Target, a DUF4262 domain-containing protein from Micrococcales: MDEVEAVGWLSHLLGMADEHGWALQWVGPGDGELQFCYTAGLYRYDLPELIVFGPCQADAARLLNTLGARMRAGNRYVDGDSIDDVWRHARVMEVLDSREHLVMAHPLARATRPLPALQVIYPDRDGRWPWQPGSRIANVPILGIVPDVG
Starting binder, a 70-residue minibinder: MTLRVKIKIRRIRGEGPISLRRRRELRRLAMERLLTQRPRSEEERYRVKVYIEVDGDEYEVELEIPLVDN

In silico complex, binder last:
């Protein structure tokens, strides 16, 4: 047996998921894309994975752990739902192809098709979403269907 | 607990800017290869360079993972 056993990066993800219920993967900014963070392991509870762009590592972790715990406690979110008490105001949207960003979530789940995932999005300080004209956060990618300009 | 990674992409062979779609593709391919990498237990940072060829172009993708929390 010559596979990368307990010391590979998969083993780190598995260990975190076993200890905490799921793992978090943060990806630093660079190459034209914002920093982002996502869960790997919520699939174990038949829940969508979560992803957020923008916040620093500590804030992203707090946000995603809070929402993961709420879903474990029975809350369910669908595309377009609003979420309160996680900053000022947030909204979730379905991710169309979770394999593009939630890379490590898929081998952890042994998934060959895109896992269900929700992107957490919040407005800028003026209340504008990334897709709205004048948004200060237009550089946040929308991984789902971009809403009509409202 | 959060695993952290920083990614730098450099074109070794080929022309023009690297599109966002290509950058995302290279990140995915490099992170998947990370699954087989062994951490070096005595370094503060863990760095892996992955060389990927796509459509005749060649890229170096460097993944940097801090082993010590900030």
């Amino acid at each position: 047996m010559d596979e990368v056993e307990a010391v590979g990066w998969l083993s780190h993800l598995l260990g975190m998921a076993d200890e905490h219920g799921w793992a978090l993967q943060w990806v630093g900014p660079g190459d034209g894309e914002l920093q982002f963070c996502y869960t790997a392991g919520l699939y174990r509870y038949d829940l969508p994975e979560l992803i957020v762009f923008g916040p620093c590592q500590a804030d992203a972790a707090r946000l995603l752990n809070t929402l993961g715990a709420r879903m474990r406690a029975g809350n369910r979110y669908v595309d377009g739902d609003s979420i309160d008490d996680v900053w000022r105001h947030a909204r979730v949207m379905e991710v169309l192809d979770s394999r593009e960003h939630l890379v490590m979530a898929h081998p952890l789940a042994r998934a060959t098709r895109p896992l269900p995932a929700l992107q957490v999005i919040y407005p800028d300080r003026d209340g504008r979403w990334p897709w709205q004209p004048g948004s200060r956060i237009a550089n946040v990618p929308i991984l789902g269907i971009v809403p009509d300009v409202g | 607990m959060t695993l952290r990674v920083k990614i730098k992409i450099r074109r070794i062979r080929g022309e023009g800017p690297i599109s966002l779609r290509r950058r995302r593709e290279l990140r995915r391919l490099a992170m998947e290869r990370l699954l087989t990498q062994r951490p070096r237990s005595e370094e503060e940072r863990y760095r892996v360079k992955v060389y990927i060829e796509v459509d005749g172009d060649e890229y170096e993708v460097e993944l940097e993972i801090p082993l010590v929390d900030n």

Every structure and every binding effect described here is a model's prediction, not an experimental finding. In the starting pose, the binder's first strand runs beside a target strand, with Leu3 and Val5 sharing backbone hydrogen bonds with the target's Leu24, Trp26 and Gly28. Its first helix brings arginines to the target's Asp31, Glu33 and Glu100, and leucines to the target's Trp9, Leu10, Met104 and Pro107. This design is the first reference.

Problem: Leu3Arg/Lys8Asn/Glu32Tyr alters two positions on strand 1 and one on helix 1. How does the mutant compare with the reference?

Solution: It is predicted to be severely damaging, so the reference stays. There, Leu3 packs on the target's Trp9, His12, Leu13 and Met16, while Lys8 has no steady contact and Glu32 only grazes Val103. The model finds no reliable pose for the mutant, so its new contacts cannot be read. A charged arginine probably suits Leu3's largely nonpolar surroundings poorly, but the three changes are not separated.

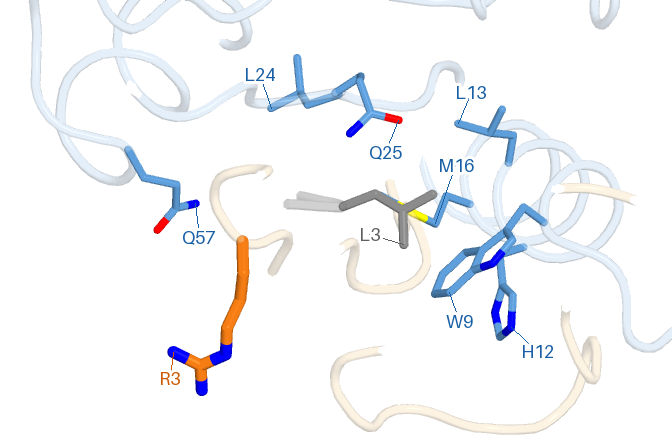
Leu3Arg laid onto the earlier pose, with the old side chain gray, the new one orange and the target's Trp9, His12, Leu13, Met16, Leu24, Gln25 and Gln57 blue. In every panel, a dashed line is a polar contact in that particular model; only those that persist from model to model count as bonds in the text.

Problem: Arg24Lys/Met31Ser/Leu67Tyr keeps a positive charge at 24, shortens 31 on the same helix and enlarges 67 on strand 3. Is this tolerated?

Solution: No; predicted binding is greatly reduced, and the reference is kept. Its Arg24 forms salt bridges with the target's Glu33 and Glu100, Met31 packs on Gln25 and Met104, and Leu67 merely brushes Trp9. No dependable pose emerges for the mutant. Serine is smaller and more polar than methionine, which may weaken packing near Met104, though no single change can be blamed.

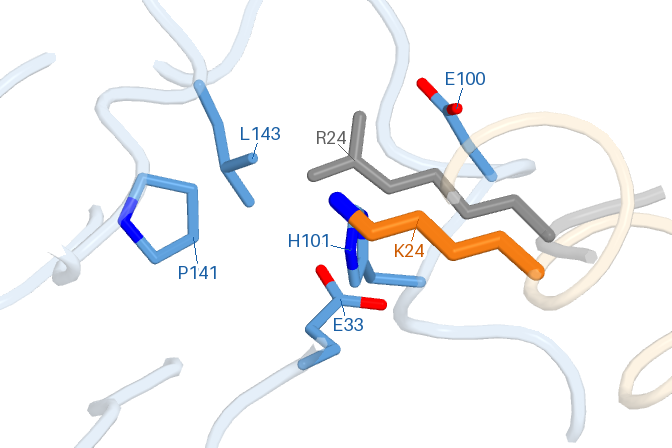
Arg24Lys laid onto the earlier pose, with the target's Glu33, Glu100, His101, Pro141 and Leu143.

Problem: Thr2Tyr/Val5Lys/Leu35Phe places two larger side chains and a charge on strand 1 and helix 1. What does the calculation say?

Solution: The mutant is strongly disfavored by the calculation; the reference remains. In it, Thr2 hydrogen-bonds to the target's Gln57, Val5 packs on Val27, and Leu35 packs on Leu10, Met104 and Pro107. The mutant's placement is too uncertain to show what replaces these. Lysine's charge may fit poorly where valine meets Val27, but the result belongs to all three changes.

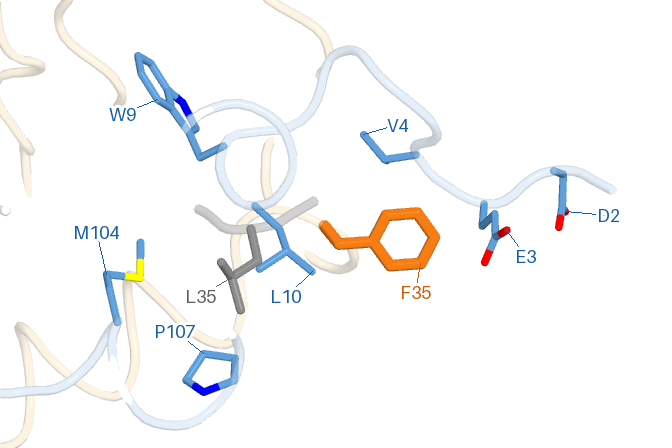
Leu35Phe laid onto the earlier pose, with the target's Asp2, Glu3, Val4, Trp9, Leu10, Met104 and Pro107.

Problem: Arg4Glu/Arg27Asp/Leu35Glu turns two positive charges negative and puts a third negative charge in place of a leucine. Does binding survive?

Solution: The mutant is computed to be highly unfavorable, and the reference does not change. Its Arg4 packs on the target's Trp26 and Gln57, Arg27 makes a salt bridge with Glu33, and Leu35 sits against Leu10, Met104 and Pro107. The mutant gives no trustworthy pose. Aspartate at 27 would likely repel Glu33, one plausible cost among several.

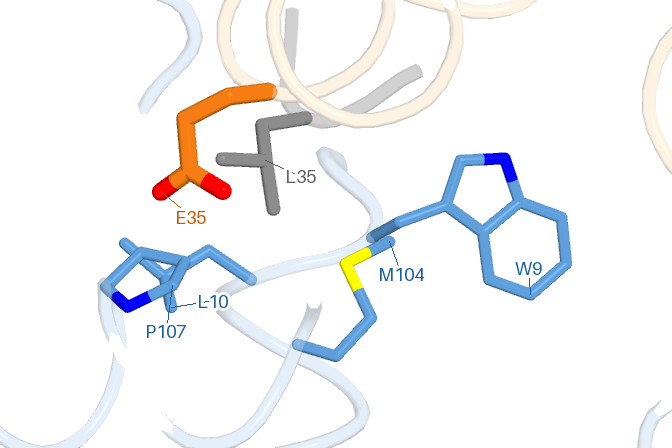
Leu35Glu laid onto the earlier pose, with the target's Trp9, Leu10, Met104 and Pro107.

Problem: Leu3Met/Arg27Glu/Leu34Ile combines two nonpolar exchanges with a charge reversal on helix 1. Are the mild changes enough to keep the mutant competitive?

Solution: Predicted binding is sharply reduced, and the reference holds. Leu3 has the contacts described above, Leu34 packs on the target's Trp9, and Arg27 pairs with Glu33. Again no pose can be relied on. Glutamate facing Glu33 places like charges together, a likely penalty, but the effects of methionine and isoleucine remain unknown.

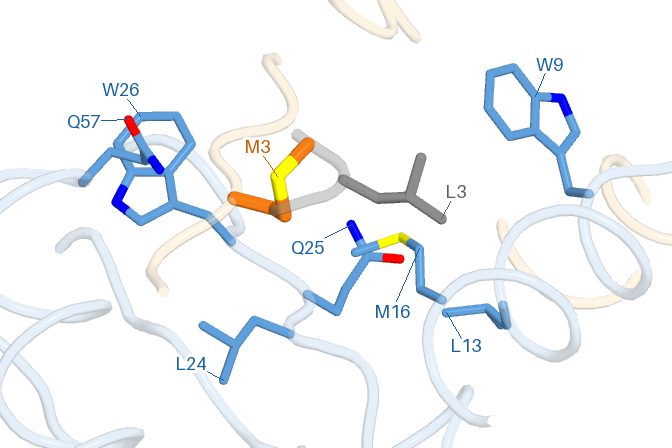
Leu3Met laid onto the earlier pose, with the target's Trp9, Leu13, Met16, Leu24, Gln25, Trp26 and Gln57.

Problem: Leu20Pro is a single change on helix 1. What follows from it?

Solution: It is predicted to be damaging, though less drastically than the mutants above, and the reference stays. Leu20 only grazes the target's Gly32 and Glu33; Pro20 still grazes Glu33. The larger differences lie elsewhere: Arg24 loses its salt bridge with Glu33 and its packing on Glu100, and Met1 leaves Met16. The lost charge pairing may account for part of the drop.

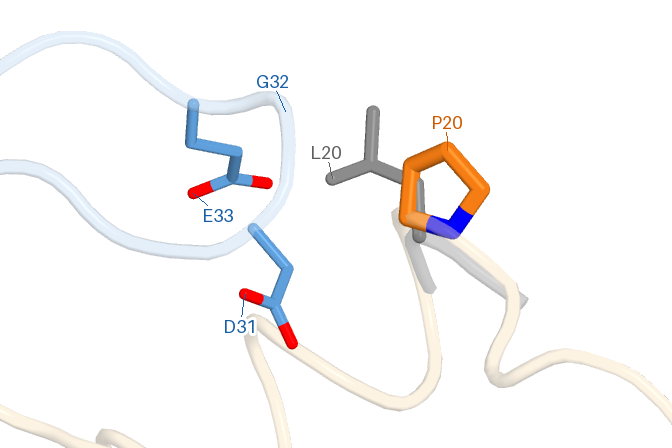
Leu20Pro, with the target's Asp31, Gly32 and Glu33.

Problem: Ile7Met exchanges one nonpolar side chain for another on strand 1. Does it matter?

Solution: This lone change is computed to be very unfavorable, leaving the reference in place. Ile7 barely reaches the target's Val27, and the mutant has no clear pose. Both side chains are nonpolar, so the contacts offer no explanation for so large an effect.

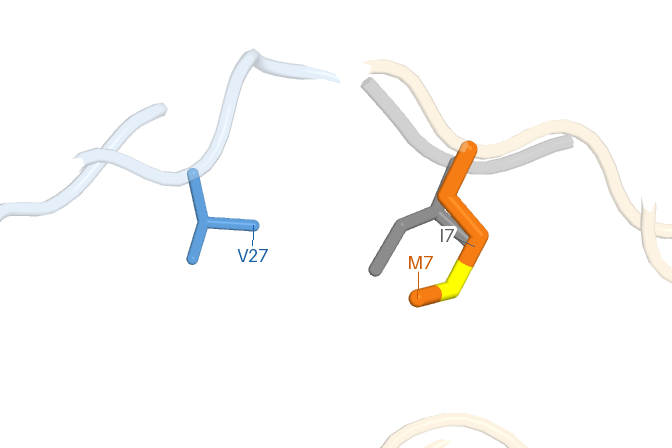
Ile7Met laid onto the earlier pose, with the target's Val27.

Problem: Arg4Leu/Ile7Met/Tyr46Arg combines that same change at 7 with a leucine on strand 1 and an arginine on helix 2. How does the trio fare?

Solution: It is predicted to be highly advantageous and becomes the reference. The pose shifts: Val5 now pairs through its backbone with the target's Leu24 and Trp26, while Met7 pairs with Trp26 and Gly28 and packs on Gln25 and Val27. Leu4 packs on Leu24 and Trp26, where Arg4 had met Trp26 and Gln57. Thr2 trades its hydrogen bond to Gln57 for one to Asn65, Leu3 gains Ala17 and His20, and Met1 loses Met16. Tyr46 had only brushed Trp9, and Arg46 has no steady contact. Leucine's nonpolar side chain plausibly suits Leu24 and Trp26, but the gain belongs to the combination.

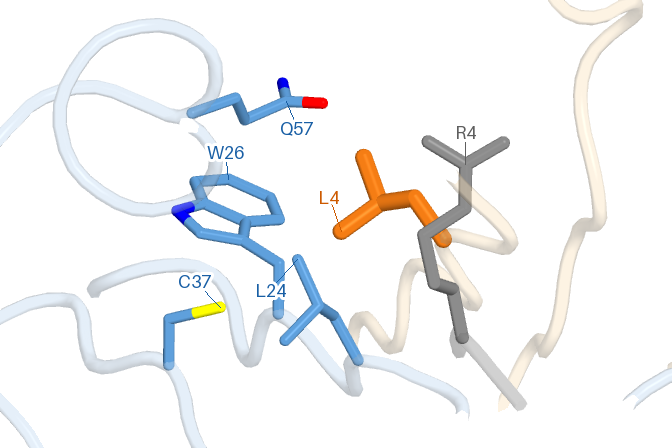
Arg4Leu, with the old binder laid onto the new pose and the target's Leu24, Trp26, Cys37 and Gln57.

Problem: Val5Lys/Pro17His/Leu63Tyr touches strand 1, a loop and strand 3 of the new reference. Is it an improvement?

Solution: The calculation strongly disfavors it, and the reference is retained. There, Val5 packs on the target's Leu13 and Met104, Pro17 on Asp31 and Leu63 on Trp9. The mutant's pose is unreliable. A charge between Leu13 and Met104 is probably unwelcome, although the other two changes may contribute.

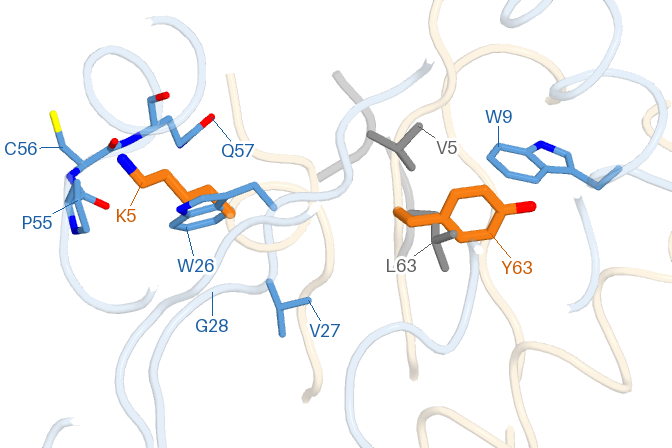
Val5Lys and Leu63Tyr laid onto the earlier pose, with the target's Trp9, Trp26, Val27, Gly28, Pro55, Cys56 and Gln57.

Problem: Leu20Pro returns, now alone on the shifted reference. Does the new setting change the answer?

Solution: Predicted binding is again reduced, and the reference stands. Leu20 now packs on the target's Glu33, and Pro20 loses that contact. Leu3 and Val5 also leave Leu13, and Ile18 leaves Asp31, while Ile65 gains Leu13. The net loss of packing is consistent with the decline.

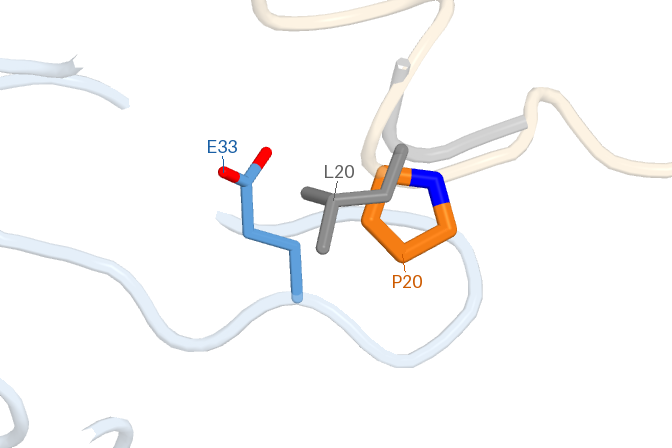
Leu20Pro, with the target's Glu33.

Problem: Met31Asn/Leu35Ser/Arg45Leu makes two helix 1 positions more polar and removes a charge from helix 2. What is the result?

Solution: The mutant is predicted to be severely damaging; the reference is unchanged. Met31 packs on the target's Leu10, Val103 and Met104, Leu35 on Leu10, and Arg45 on His12. No firm pose replaces them. Polar asparagine and serine likely serve this nonpolar patch poorly, but the share due to each change is unknown.

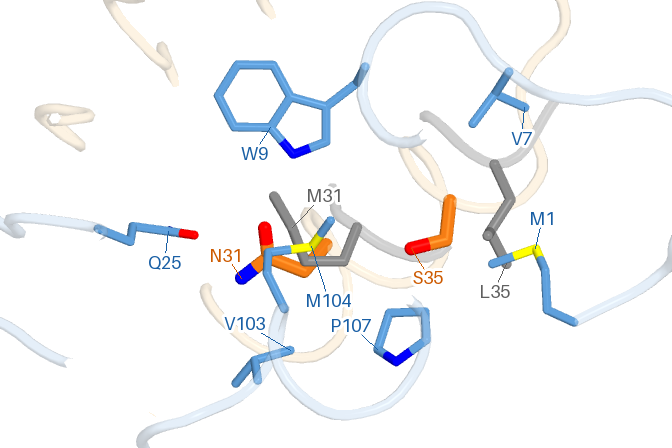
Met31Asn and Leu35Ser, with the target's Met1, Val7, Trp9, Gln25, Val103, Met104 and Pro107.

Problem: Leu3Ala/Ile18Val/Val48Ile makes three nonpolar exchanges, on strand 1, a loop and strand 2. Can the interface absorb them?

Solution: It cannot, by this prediction: the mutant is far less favorable, and the reference stays. Leu3 packs on the target's Leu13, Met16, Ala17, His20 and Ala23; Ala3 packs only on Trp9. The strand pairing slips back toward the starting arrangement, with Ala3 meeting Leu24 and Trp26, and Val5 reaching Gly28. Val18 loses Ile18's backbone hydrogen bond to Asp31, and Ile48 loses Val48's packing on Trp9. Arg24 does gain a salt bridge with Glu33. Alanine's small size probably explains the thinner packing at 3, not necessarily the whole result.

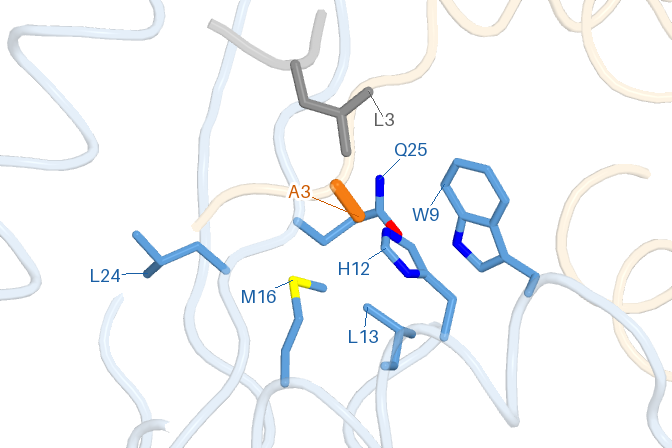
Leu3Ala, with the old binder laid onto the new pose and the target's Trp9, His12, Leu13, Met16, Leu24 and Gln25.

Problem: Pro66Glu introduces one negative charge on strand 3. Does it help or hurt?

Solution: It is computed to be favorable, and the mutant becomes the reference. Pro66 has no steady contact, and Glu66 only grazes the target's Gln57. Elsewhere, Met1 swaps packing on His20 for a backbone hydrogen bond to it, Thr2 gains Asn65, Ile65 gains Leu13, and Leu3 loses Leu13. These mixed, small shifts do not clearly explain the gain.

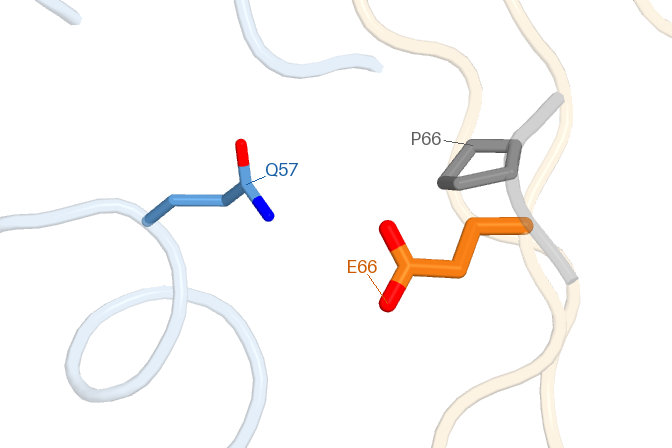
Pro66Glu, with the target's Gln57.

Problem: Leu20Pro/Glu25Leu/Leu63Phe revisits position 20 alongside a second helix 1 change and an aromatic on strand 3. Where does this leave binding?

Solution: Predicted binding is improved, and this mutant is the new reference. Pro20 grazes the target's Glu33, where Leu20 packed on it; position 25 has no steady contact before or after; and Phe63 leaves Trp9 to brush Gln25. Leu35 gains Trp9 and Pro107, and Leu67 gains Met16, while Leu3 loses Ala17 and His20 and Val5 loses Leu13. The added nonpolar packing by Leu35 may help, but which change brings the benefit is unresolved.

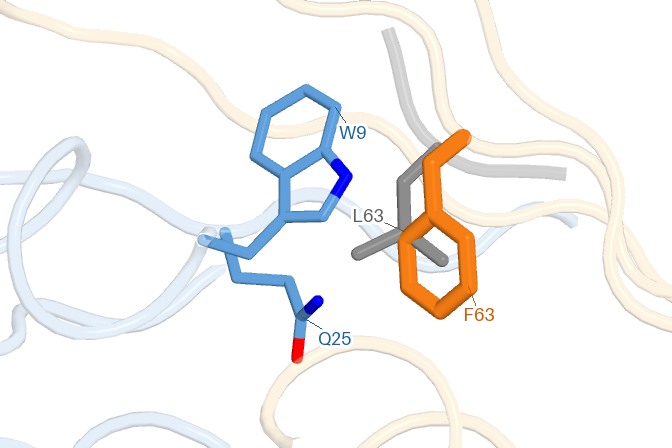
Leu63Phe, with the target's Trp9 and Gln25.

Problem: Lys6Arg/Leu35Ser/Gln37Phe keeps the charge at 6, makes 35 polar and puts an aromatic in the loop after helix 1. Is the mutant better?

Solution: It is strongly disfavored by the calculation, so the reference remains. Arg6 keeps Lys6's packing on the target's Trp26 and Gln57 and even adds a hydrogen bond to Gln57. Ser35, however, keeps only Pro107, losing Trp9 and Leu10, and Phe37 loses Gln37's backbone pairing with Trp9. The pose shifts as well. Serine's small, polar side chain likely underlies the lost packing at 35.

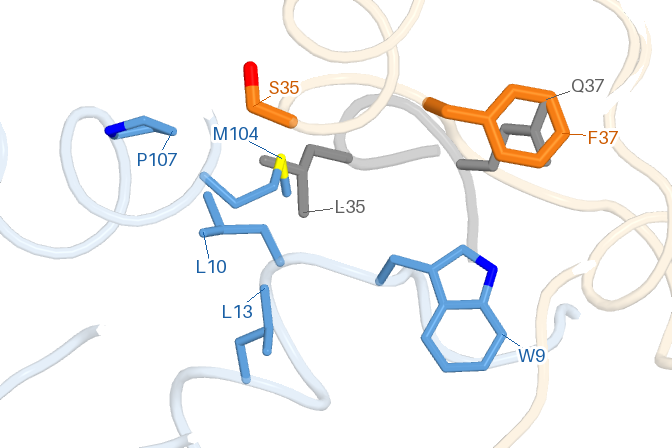
Leu35Ser and Gln37Phe, with the target's Trp9, Leu10, Leu13, Met104 and Pro107.

Problem: Val5Leu/Leu35His/Gln37Trp enlarges two side chains and makes 35 more polar. Do the larger groups pay off?

Solution: Predicted binding is heavily reduced, and the reference is kept. Leu5 retains its backbone pairing and adds packing on the target's Trp9 and Gln25; Trp37 keeps its pairing with Trp9 and packs on it too. His35, though, holds only Leu10, and Thr2 loses Trp22 and Ala23. Histidine's polarity may weaken the nonpolar contacts at 35, yet the gains elsewhere leave the size of the drop only partly explained.

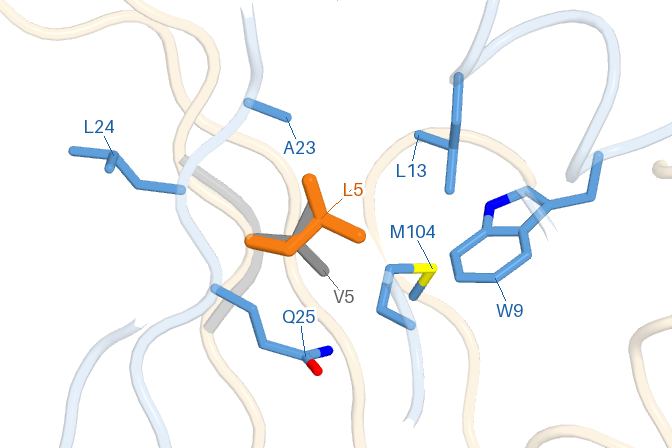
Val5Leu, with the target's Trp9, Leu13, Ala23, Leu24, Gln25 and Met104.

The best design overall is therefore the Leu20Pro/Glu25Leu/Leu63Phe mutant, which also carries Arg4Leu, Ile7Met, Tyr46Arg and Pro66Glu. It is predicted to be far better than the starting binder, with a confident interface.

Final binder: MTLLVKMKIRRIRGEGPISPRRRRLLRRLAMERLLTQRPRSEEERRRVKVYIEVDGDEYEVEFEIELVDN

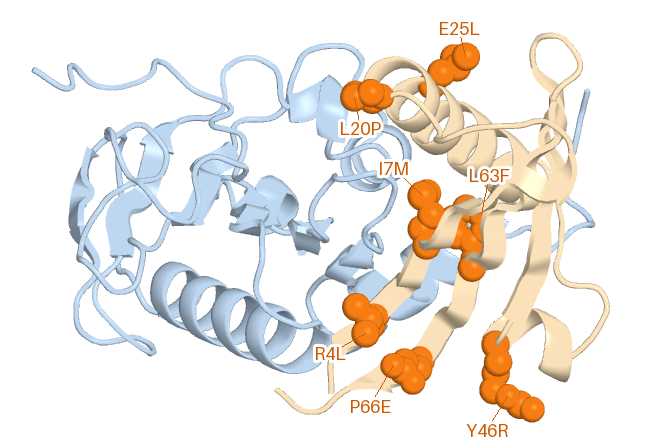
The whole final complex, with the target pale blue, the binder pale orange and the side chains that differ from the start shown as orange spheres.

What this target wants, as far as the predictions show, is a paired strand flanked by a nonpolar helix face and positive charges. On strand 1, the favored design keeps Leu3 against the target's Met16 and Ala23, and Val5 against Met104, with Leu4 and Met7 packing beside them. Arginine, methionine and alanine at 3, and lysine and leucine at 5, appear only in disfavored mutants, always with other changes. On helix 1, Met31, Leu34 and Leu35 suit the surface formed by Trp9, Leu10, Val103, Met104 and Pro107. Phenylalanine, glutamate, serine and histidine at 35 all accompany large losses, so leucine is the safest choice there.

Arg23, Arg24 and Arg27 face the target's Asp31, Glu33 and Glu100, so positive side chains make sense and negative ones at 27 are best avoided. Gln37 is worth keeping for its backbone pairing with Trp9, though its replacements were never tested alone. Finally, context matters: Leu20Pro is unfavorable alone on two references yet belongs to a favorable trio, and Ile7Met is damaging alone on the starting design yet part of the largest gain. The predictions favor judging such changes in combination, not by the single residue.